# Tuning a helical minibinder against a peptidase C39 domain protein

The target is a peptidase C39 domain-containing protein from the DPANN group, and the sequence shown may be just one domain of it.

Target: MKEFQVTPQEKYDFCVCSVLQAILRNYNINLSQEEISKNLMPGKNGGHMIDDASIGNFLFSNGFKYEHYFWNQTPFNEPDSLLEEMDKNEGFVGINKHVYILRNFKDPDLEMIDPVNGEVIRKSIFDVLKEMHEKDGGFGLIKKL

Starting binder, 88 residues: SARGALARLAKRLAEAESQAEKFEILEQMGDVLVAEVERRRGPGRSEEEKERLNAALAWRIWRVFASLPEERRQDPERVAELILRLVD

The two are predicted to dock like this:
């Protein structure tokens, strides 16, 4: 089971920054949330939208490959393979313009960490997929190069 | 019967065109399996426990269905048989 040292998101629109900060800490890459935010597209990340280009470029510059999958691609397009890859590597879960760290996938449940307060949330994968469908979202897969 | 209900729902699942429809059908199939669990192993679960069981079963039903080649998804009786084994 993965452990994360999470600094709660420091601003309203910094959920992605907190998530990336916590993930990078496990690889001894220590950046402030403000430093991370300077590499991401303003407003889009704060508007709870994931901007794949800026996140991808930032992660690549730190030695990671990034892939993002929208909700309409996940439940009905190789869902087991994606979740297994996220569990073996690093990942985040986006629901309703907010992102959570994927801590653990143990079928049928996901354990996630909310960057607002660092709390662990356990939800069934079925309910997560349903919420993504209803409120937008998707999965981010992050792999060390 | 549980198998008959599952076969009718499996046919609808194979024909569903929207993800919203698929989620609805999977929840209904999960309800059939929850009822079967209660028939085989007794009642007594809270509404929360039944909702969690439904969500877990709906996900496993999808994994069974999604793992099948397209030709096999078009055999609702066989799909129902496989799905019913989830509560064995």
């Amino acid at each position: 089971m993965k452990e994360f040292q999470v600094t709660p998101q420091e601003k309203y629109d910094f959920c992605v920054c907190s998530v990336l900060q916590a993930i990078l800490r496990n690889y001894n890459i220590n950046l402030s949330q403000e430093e991370i935010s300077k590499n991401l597209m303003p407003g889009k990340n704060g508007g709870h939208m994931i901007d794949d280009a800026s996140i991808g470029n930032f992660l690549f510059s730190n030695g990671f490959k990034y892939e993002h999958y929208f909700w309409n691609q996940t439940p009905f397009n190789e869902p087991d393979s994606l979740l297994e890859e996220m569990d073996k590597n690093e990942g985040f879960v986006g629901i309703n313009k907010h992102v959570y760290i994927l801590r653990n996938f143990k079928d049928p449940d996901l354990e996630m960490i909310d960057p607002v307060n660092g709390e662990v949330i356990r939800k069934s994968i079925f309910d997560v997929l349903k919420e993504m469908h209803e409120k937008d979202g998707g999965f981010g897969l992050i792999k060390k190069l | 019967s549980a198998r008959g209900a599952l076969a009718r729902l499996a046919k609808r699942l194979a024909e569903a065109e929207s993800q919203a429809e698929k989620f609805e059908i999977l929840e209904q199939m999960g309800d059939v399996l929850v009822a079967e669990v209660e028939r085989r192993r007794g009642p007594g679960r809270s509404e929360e426990e039944k909702e969690r069981l439904n969500a877990a079963l709906a996900w496993r039903i999808w994994r069974v269905f999604a793992s099948l080649p397209e030709e096999r998804r078009q055999d609702p009786e066989r799909v129902a048989e496989l799905i019913l084994r989830l509560v064995d």

The site is mostly helical. The target offers a hydrophobic surface made of W71, F76, P79, L83, P108, I125, F126 and L129, along with the acidic D80, D107 and D109, the basic K130, and H133. The binder faces it with helices 2 and 3.

All structures and binding effects here are computed, so however reasonable they look, none is a measurement. Each round is compared with the parent, meaning the best design up to that point.

## Round 1: Q19A and R60N

The substitutions are Q to A at position 19 in helix 2 and R to N at position 60 in helix 3. Predicted affinity falls sharply. Binder Q19 packs against target W71 and F76, while R60 only grazes target D107 and P108. Alanine offers the rings less surface and asparagine removes a charge, but the variant cannot be placed reliably, and either could be responsible.

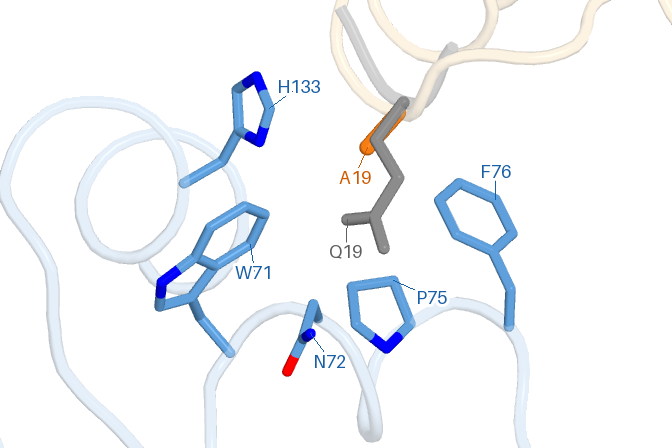
Q19A laid onto the parent's pose near target W71, F76 and H133, with the old side chain gray, the new one orange and target residues blue. Dashes in these pictures mark polar contacts in a single prediction; a bond that most other predictions lack is treated as absent in the text.

## Round 2: Q19V and W59I

With Q to V at position 19 and W to I at position 59, the design is expected to be a weaker binder. The parent's W59, in helix 3, lies against target P79, L83, P108, I125 and L129. Isoleucine probably cannot span that patch as an indole ring does, although the pose is uncertain and the valine may contribute.

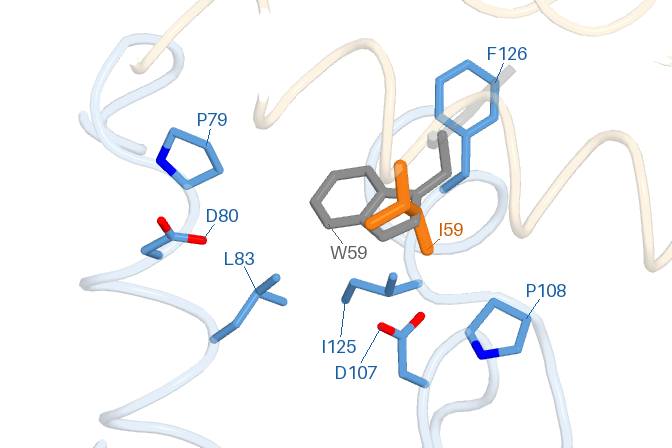
W59I among target P79, L83, P108, I125 and F126.

## Round 3: K22V

Changing K to V at position 22, in helix 2, greatly reduces predicted binding. Binder K22 has no consistent target contact in this parent and the variant has no dependable pose, so contacts offer no explanation. One possibility is that valine, with its branch close to the backbone, suits the helix poorly.

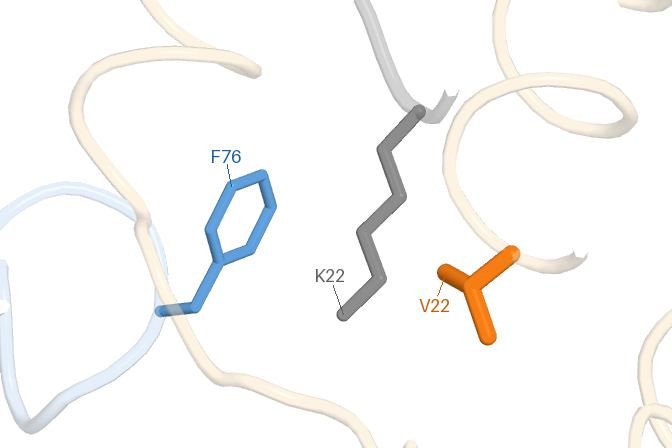
K22V laid onto the parent's pose beside target F76.

## Round 4: A55M and R63I

Helix 3 receives A to M at position 55 and R to I at position 63. The modelled interaction gets much weaker, with no convincing pose. Binder R63 forms salt bridges with target D80 and D107, which isoleucine cannot do. A55 sits at the edge of contact with target S124, F126 and D127, where methionine may also be too large.

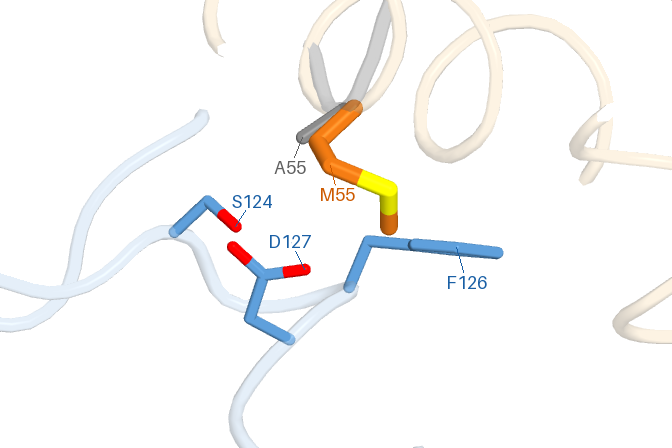
A55M laid onto the parent's pose near target S124, F126 and D127.

## Round 5: Q19T and E70P

This round pairs Q to T at position 19 with E to P at position 70, in helix 4. Predicted affinity rises, and this variant becomes the parent.

Binder T19 keeps the packing on target W71 and F76 and adds H133, so a compact, partly polar side chain seems to fit here. Elsewhere, binder R63 gains packing on target P79, and R52 no longer sits close to the like-charged target R122. Position 70 has no regular target contact before or after, but proline could act through the backbone, so the credit cannot be assigned.

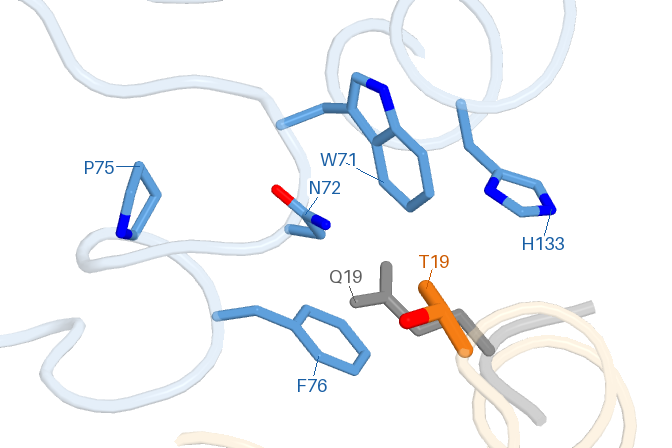
Q19T beside target W71, F76 and H133.

## Round 6: A20S and L26V

Making A to S at position 20 and L to V at position 26, both in helix 2, gives a design that is inferior by the score. Binder S20 gains a hydrogen bond to target H133. However, L26 reaches both target F76 and F126, and the shorter valine keeps only F126. Binder A55 also loses target F126, and W59 its hydrogen bond to target D107. These losses may outweigh the new bond.

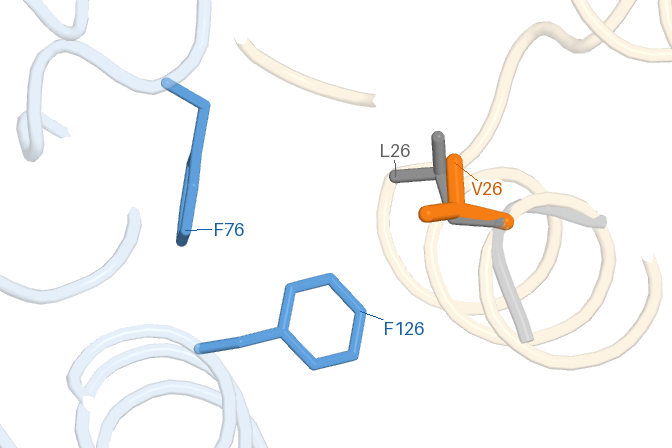
L26V with target F76 and F126.

## Round 7: E24D

The substitution is E to D at position 24, in helix 2. Predicted binding is improved, so D24 joins T19 and P70 in the parent. The side chain keeps its charge and shortens by one carbon. Neither version makes lasting contact with the target, leaving the gain unexplained by the interface.

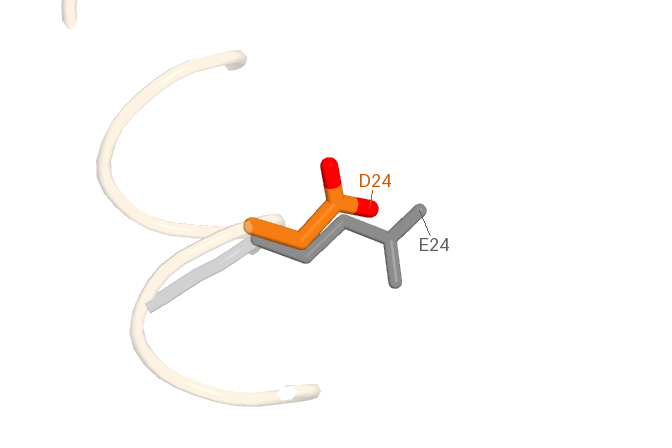
E24D, with no target residue close enough to draw.

## Round 8: A56K

After A to K at position 56, in helix 3, predicted affinity falls steeply. Lysine still packs on target P108, as alanine does, but its neighbours suffer. Binder W59 loses target L83, W62 loses target P79, and R60 loses the salt bridge it makes to target D107 in this parent. The longer side chain may push helix 3 out of position.

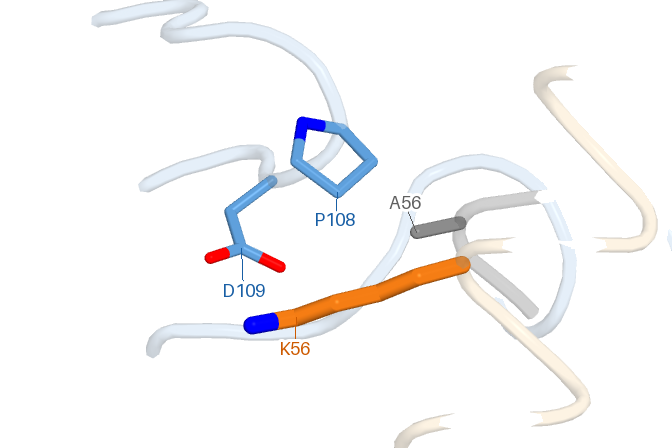
A56K next to target P108 and D109.

## Round 9: F23T

Replacing F with T at position 23 is expected to make a far weaker binder. The parent's F23 extends from helix 2 onto target F126, L129, K130 and H133. Threonine is probably too small and polar to cover that surface, and the complex no longer settles into a trustworthy arrangement.

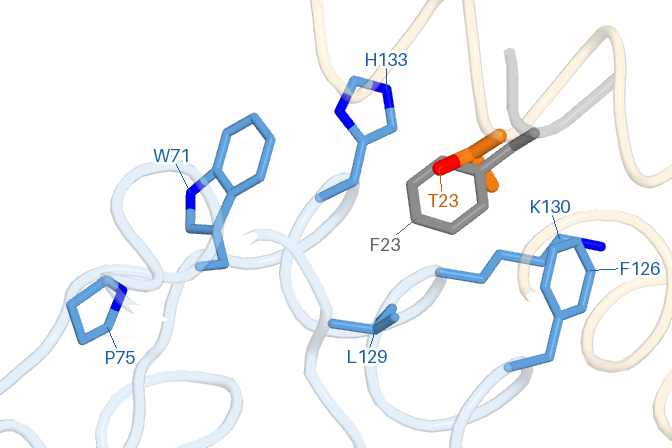
F23T facing target F126, L129, K130 and H133.

## Round 10: R52Y and A66S

Helix 3 takes R to Y at position 52 and A to S at position 66, and predicted binding is heavily reduced. In this parent, binder R52 forms a salt bridge with target D109, despite lying near target R122. Tyrosine packs and hydrogen-bonds with D109 but has no charge. Meanwhile, the more polar S66 gives up alanine's packing on target P79, and binder W62 loses that proline too. Either substitution could be costly.

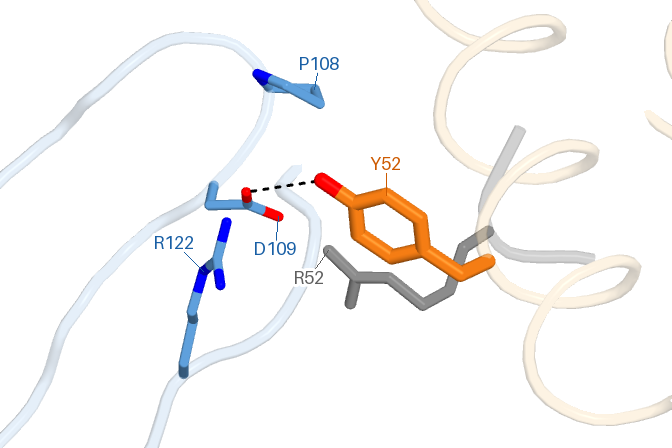
R52Y near target P108, D109 and R122.

## Round 11: K22V and R60N

Here K to V at position 22 is combined with R to N at position 60. The result is far inferior by the score, and its placement is uncertain. Binder K22 packs on target F76 in the current parent, and R60 pairs with target D107. Both replacements are shorter and uncharged. Valine alone was very damaging in round 3, so this says little about asparagine.

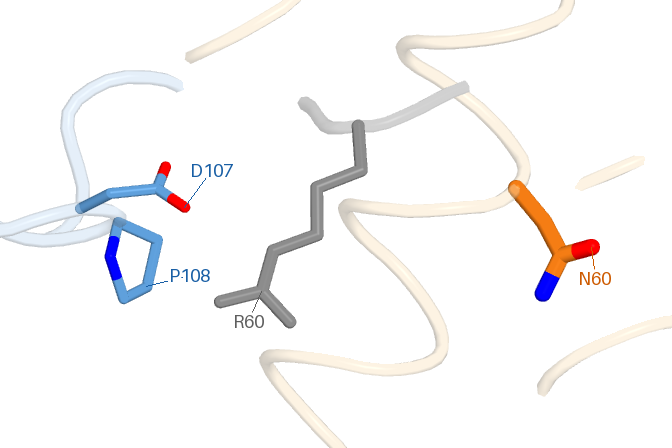
R60N laid onto the parent's pose near target D107 and P108.

## Round 12: F23E and L26Q

With F to E at position 23 and L to Q at position 26, the modelled interaction weakens drastically and no reliable pose emerges. The parent's F23 and L26 both rest on target F126, with L26 also reaching F76. Polar replacements would probably give up water without gaining good partners on these rings, which fits round 9.

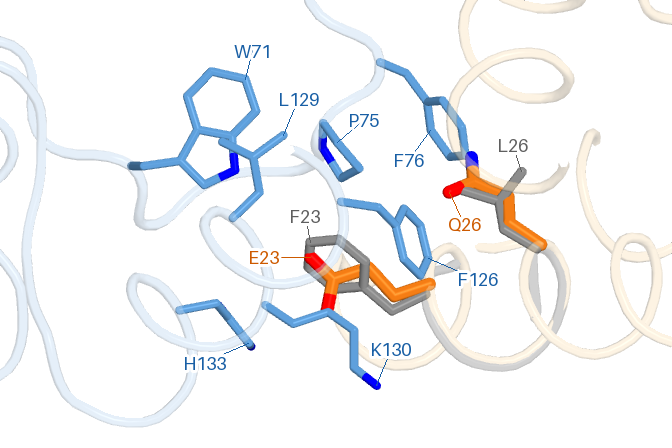
F23E and L26Q laid onto the parent's pose near target F76, F126, L129, K130 and H133.

## Round 13: K22Y and E27Y

Helix 2 gets K to Y at position 22 and E to Y at position 27. Predicted affinity falls. Binder Y27 keeps the packing on target F126 and K130, but trades the K130 salt bridge for a hydrogen bond to target D127. Binder Y22 and L26 lose target F76, and F23 loses target H133. New packing by binder W59 and W62 around target F126 and L129 apparently does not compensate.

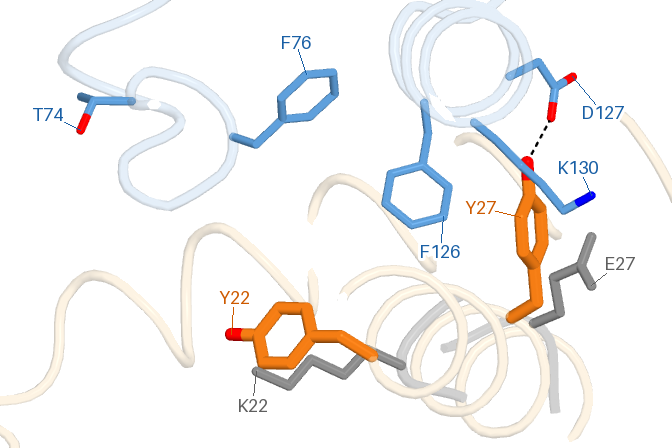
E27Y and K22Y with target F76, F126, D127 and K130.

## Round 14: E27A

On its own, E to A at position 27 leaves predicted binding much reduced. Binder E27 packs on target F126 and K130 and pairs with the lysine's charge, whereas alanine just brushes F126. Binder R63 gains packing on target D80, but both it and A66 lose target P79. Glutamate's length and charge probably both matter.

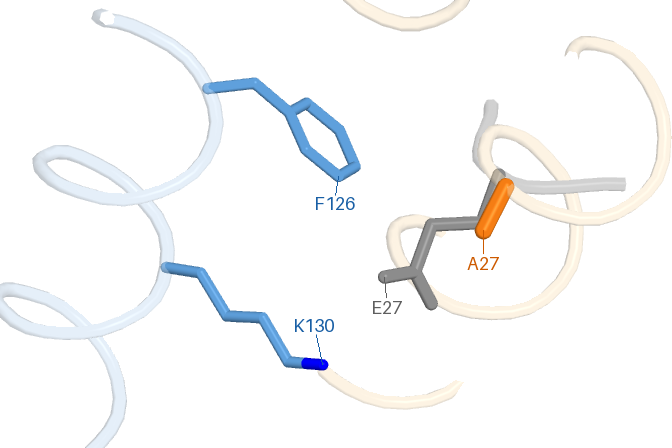
E27A beside target F126 and K130.

## Round 15: R60Y

The variant with R to Y at position 60 is expected to be a weaker binder. Tyrosine packs on target P108 but abandons the salt bridge to target D107. A polar link to that aspartate seems worth more than extra hydrophobic contact.

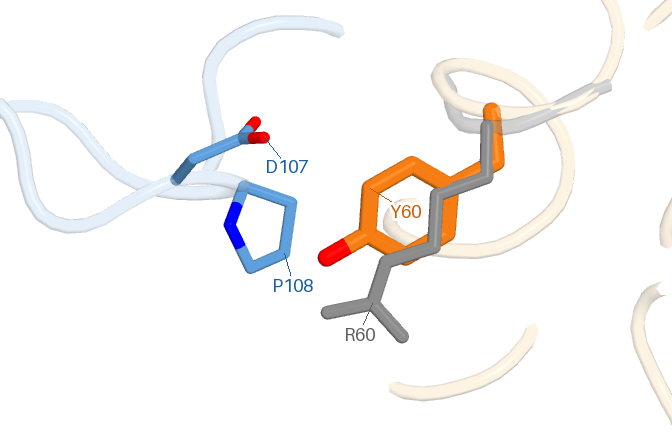
R60Y with target D107 and P108.

## Round 16: A56R

For A to R at position 56, the modelled interaction gets far weaker. Contact with target P108 survives, but binder W59 loses target L83, and binder R52 and R60 lose their salt bridges to target D109 and D107. As with lysine, a long, positive side chain seems to disturb its neighbours, even with acidic partners nearby.

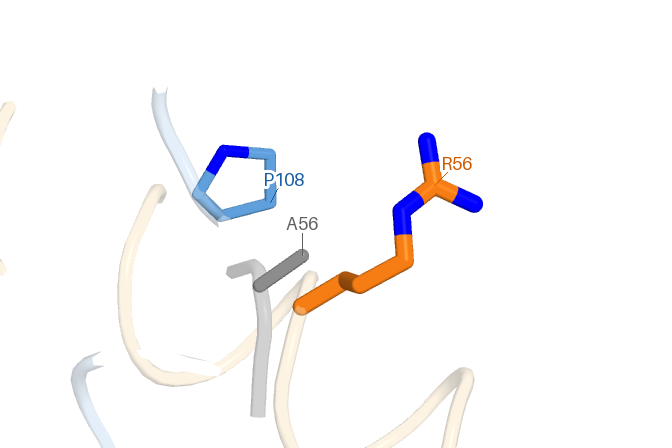
A56R against target P108.

## Round 17: K22R and R63K

The substitutions K to R at position 22 and R to K at position 63 both preserve charge. Predicted affinity drops a long way. Binder K63 forms salt bridges with target D80 and D107 but lacks arginine's packing on target P79 and L83, and R22 loses target F76.

Binder W59 picks up target D80 but loses L83, while E27 and A56 lose packing on target K130 and P108. Charge alone appears insufficient at one or both positions.

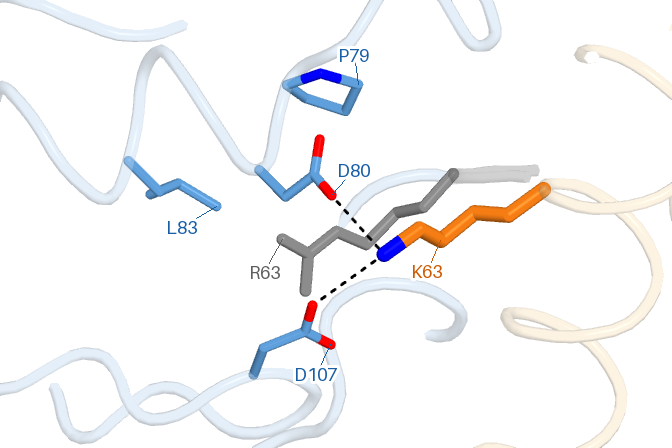
R63K among target P79, D80, L83 and D107.

## Round 18: E27M and R63L

Changing E to M at position 27 and R to L at position 63 makes the design greatly inferior by the score, with no credible pose. Both replacements could offer hydrophobic packing, but neither can supply the parent's salt bridges, from binder E27 to target K130 and from binder R63 to target D80. That loss is a likely cause.

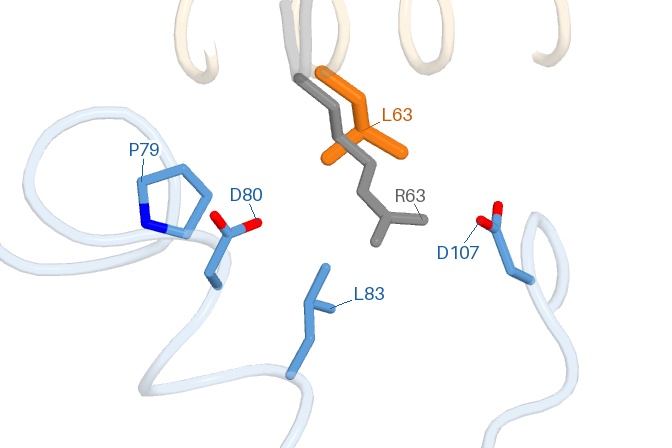
R63L laid onto the parent's pose near target P79, D80, L83 and D107.

## Round 19: E15R and R60H

This round makes E to R at position 15, in helix 1, and R to H at position 60. The modelled interaction gets stronger, and both are kept. Binder H60 replaces the salt bridge to target D107 with a hydrogen bond, preserving the polar link that tyrosine lost. Position 15 stays out of steady contact, and binder L26 loses target F76. The contacts do not explain the gain or show which substitution supplies it.

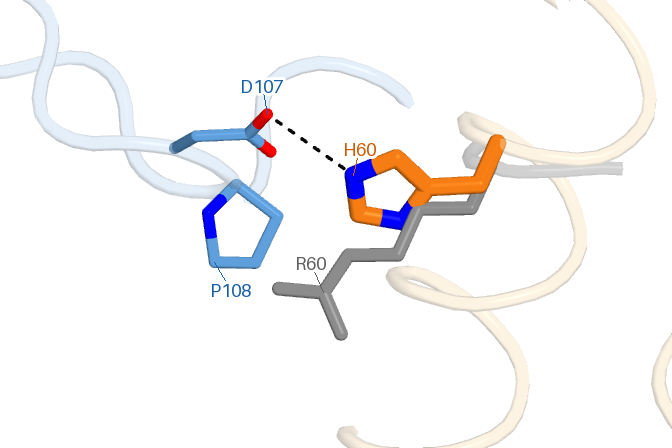
R60H with target D107 and P108.

## The resulting design

The best design overall comes from round 19 and carries R15, T19, D24, H60 and P70. It is expected to be a much stronger binder than the start, and its interface is modelled with confidence.

Final binder: SARGALARLAKRLARAESTAEKFDILEQMGDVLVAEVERRRGPGRSEEEKERLNAALAWHIWRVFASLPPERRQDPERVAELILRLVD

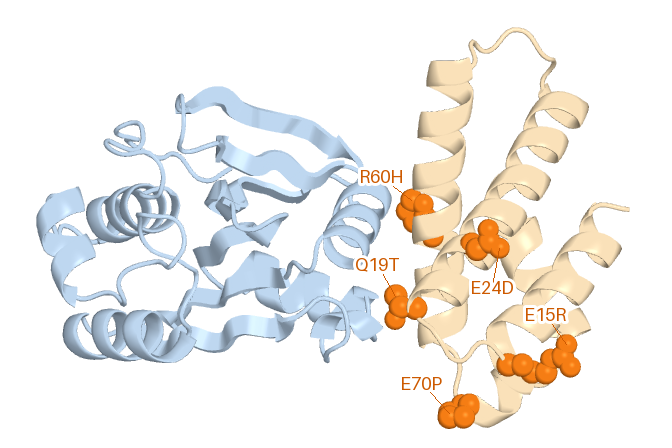
The final complex, with the target pale blue, the binder pale orange and side chains that differ from the start as orange spheres.

## What this target wants

The predictions favor an aromatic core. Binder F23 covers target F76, F126, L129, K130 and H133, and W59 covers target P79, L83, F105, I125 and L129. Binder W62, never varied, and L26 add packing on target F126. Smaller or polar replacements at 23, 26 and 59 all score worse, though only position 23 was changed alone.

Around that core, the predictions favor matched polar partners: binder E27 for target K130, R52 for target D109, R63 for target D80 and D107, and a hydrogen-bond donor such as H60 for target D107. Compact side chains fit elsewhere, with binder T19 against target W71, F76 and H133, A56 against target P108, and A66 against target P79.

By these predictions, it is best to avoid long basic residues at position 56, valine at 22, and swaps that remove the charge at 27, 52 or 63. Even charge-preserving swaps deserve care where the original side chain also packs.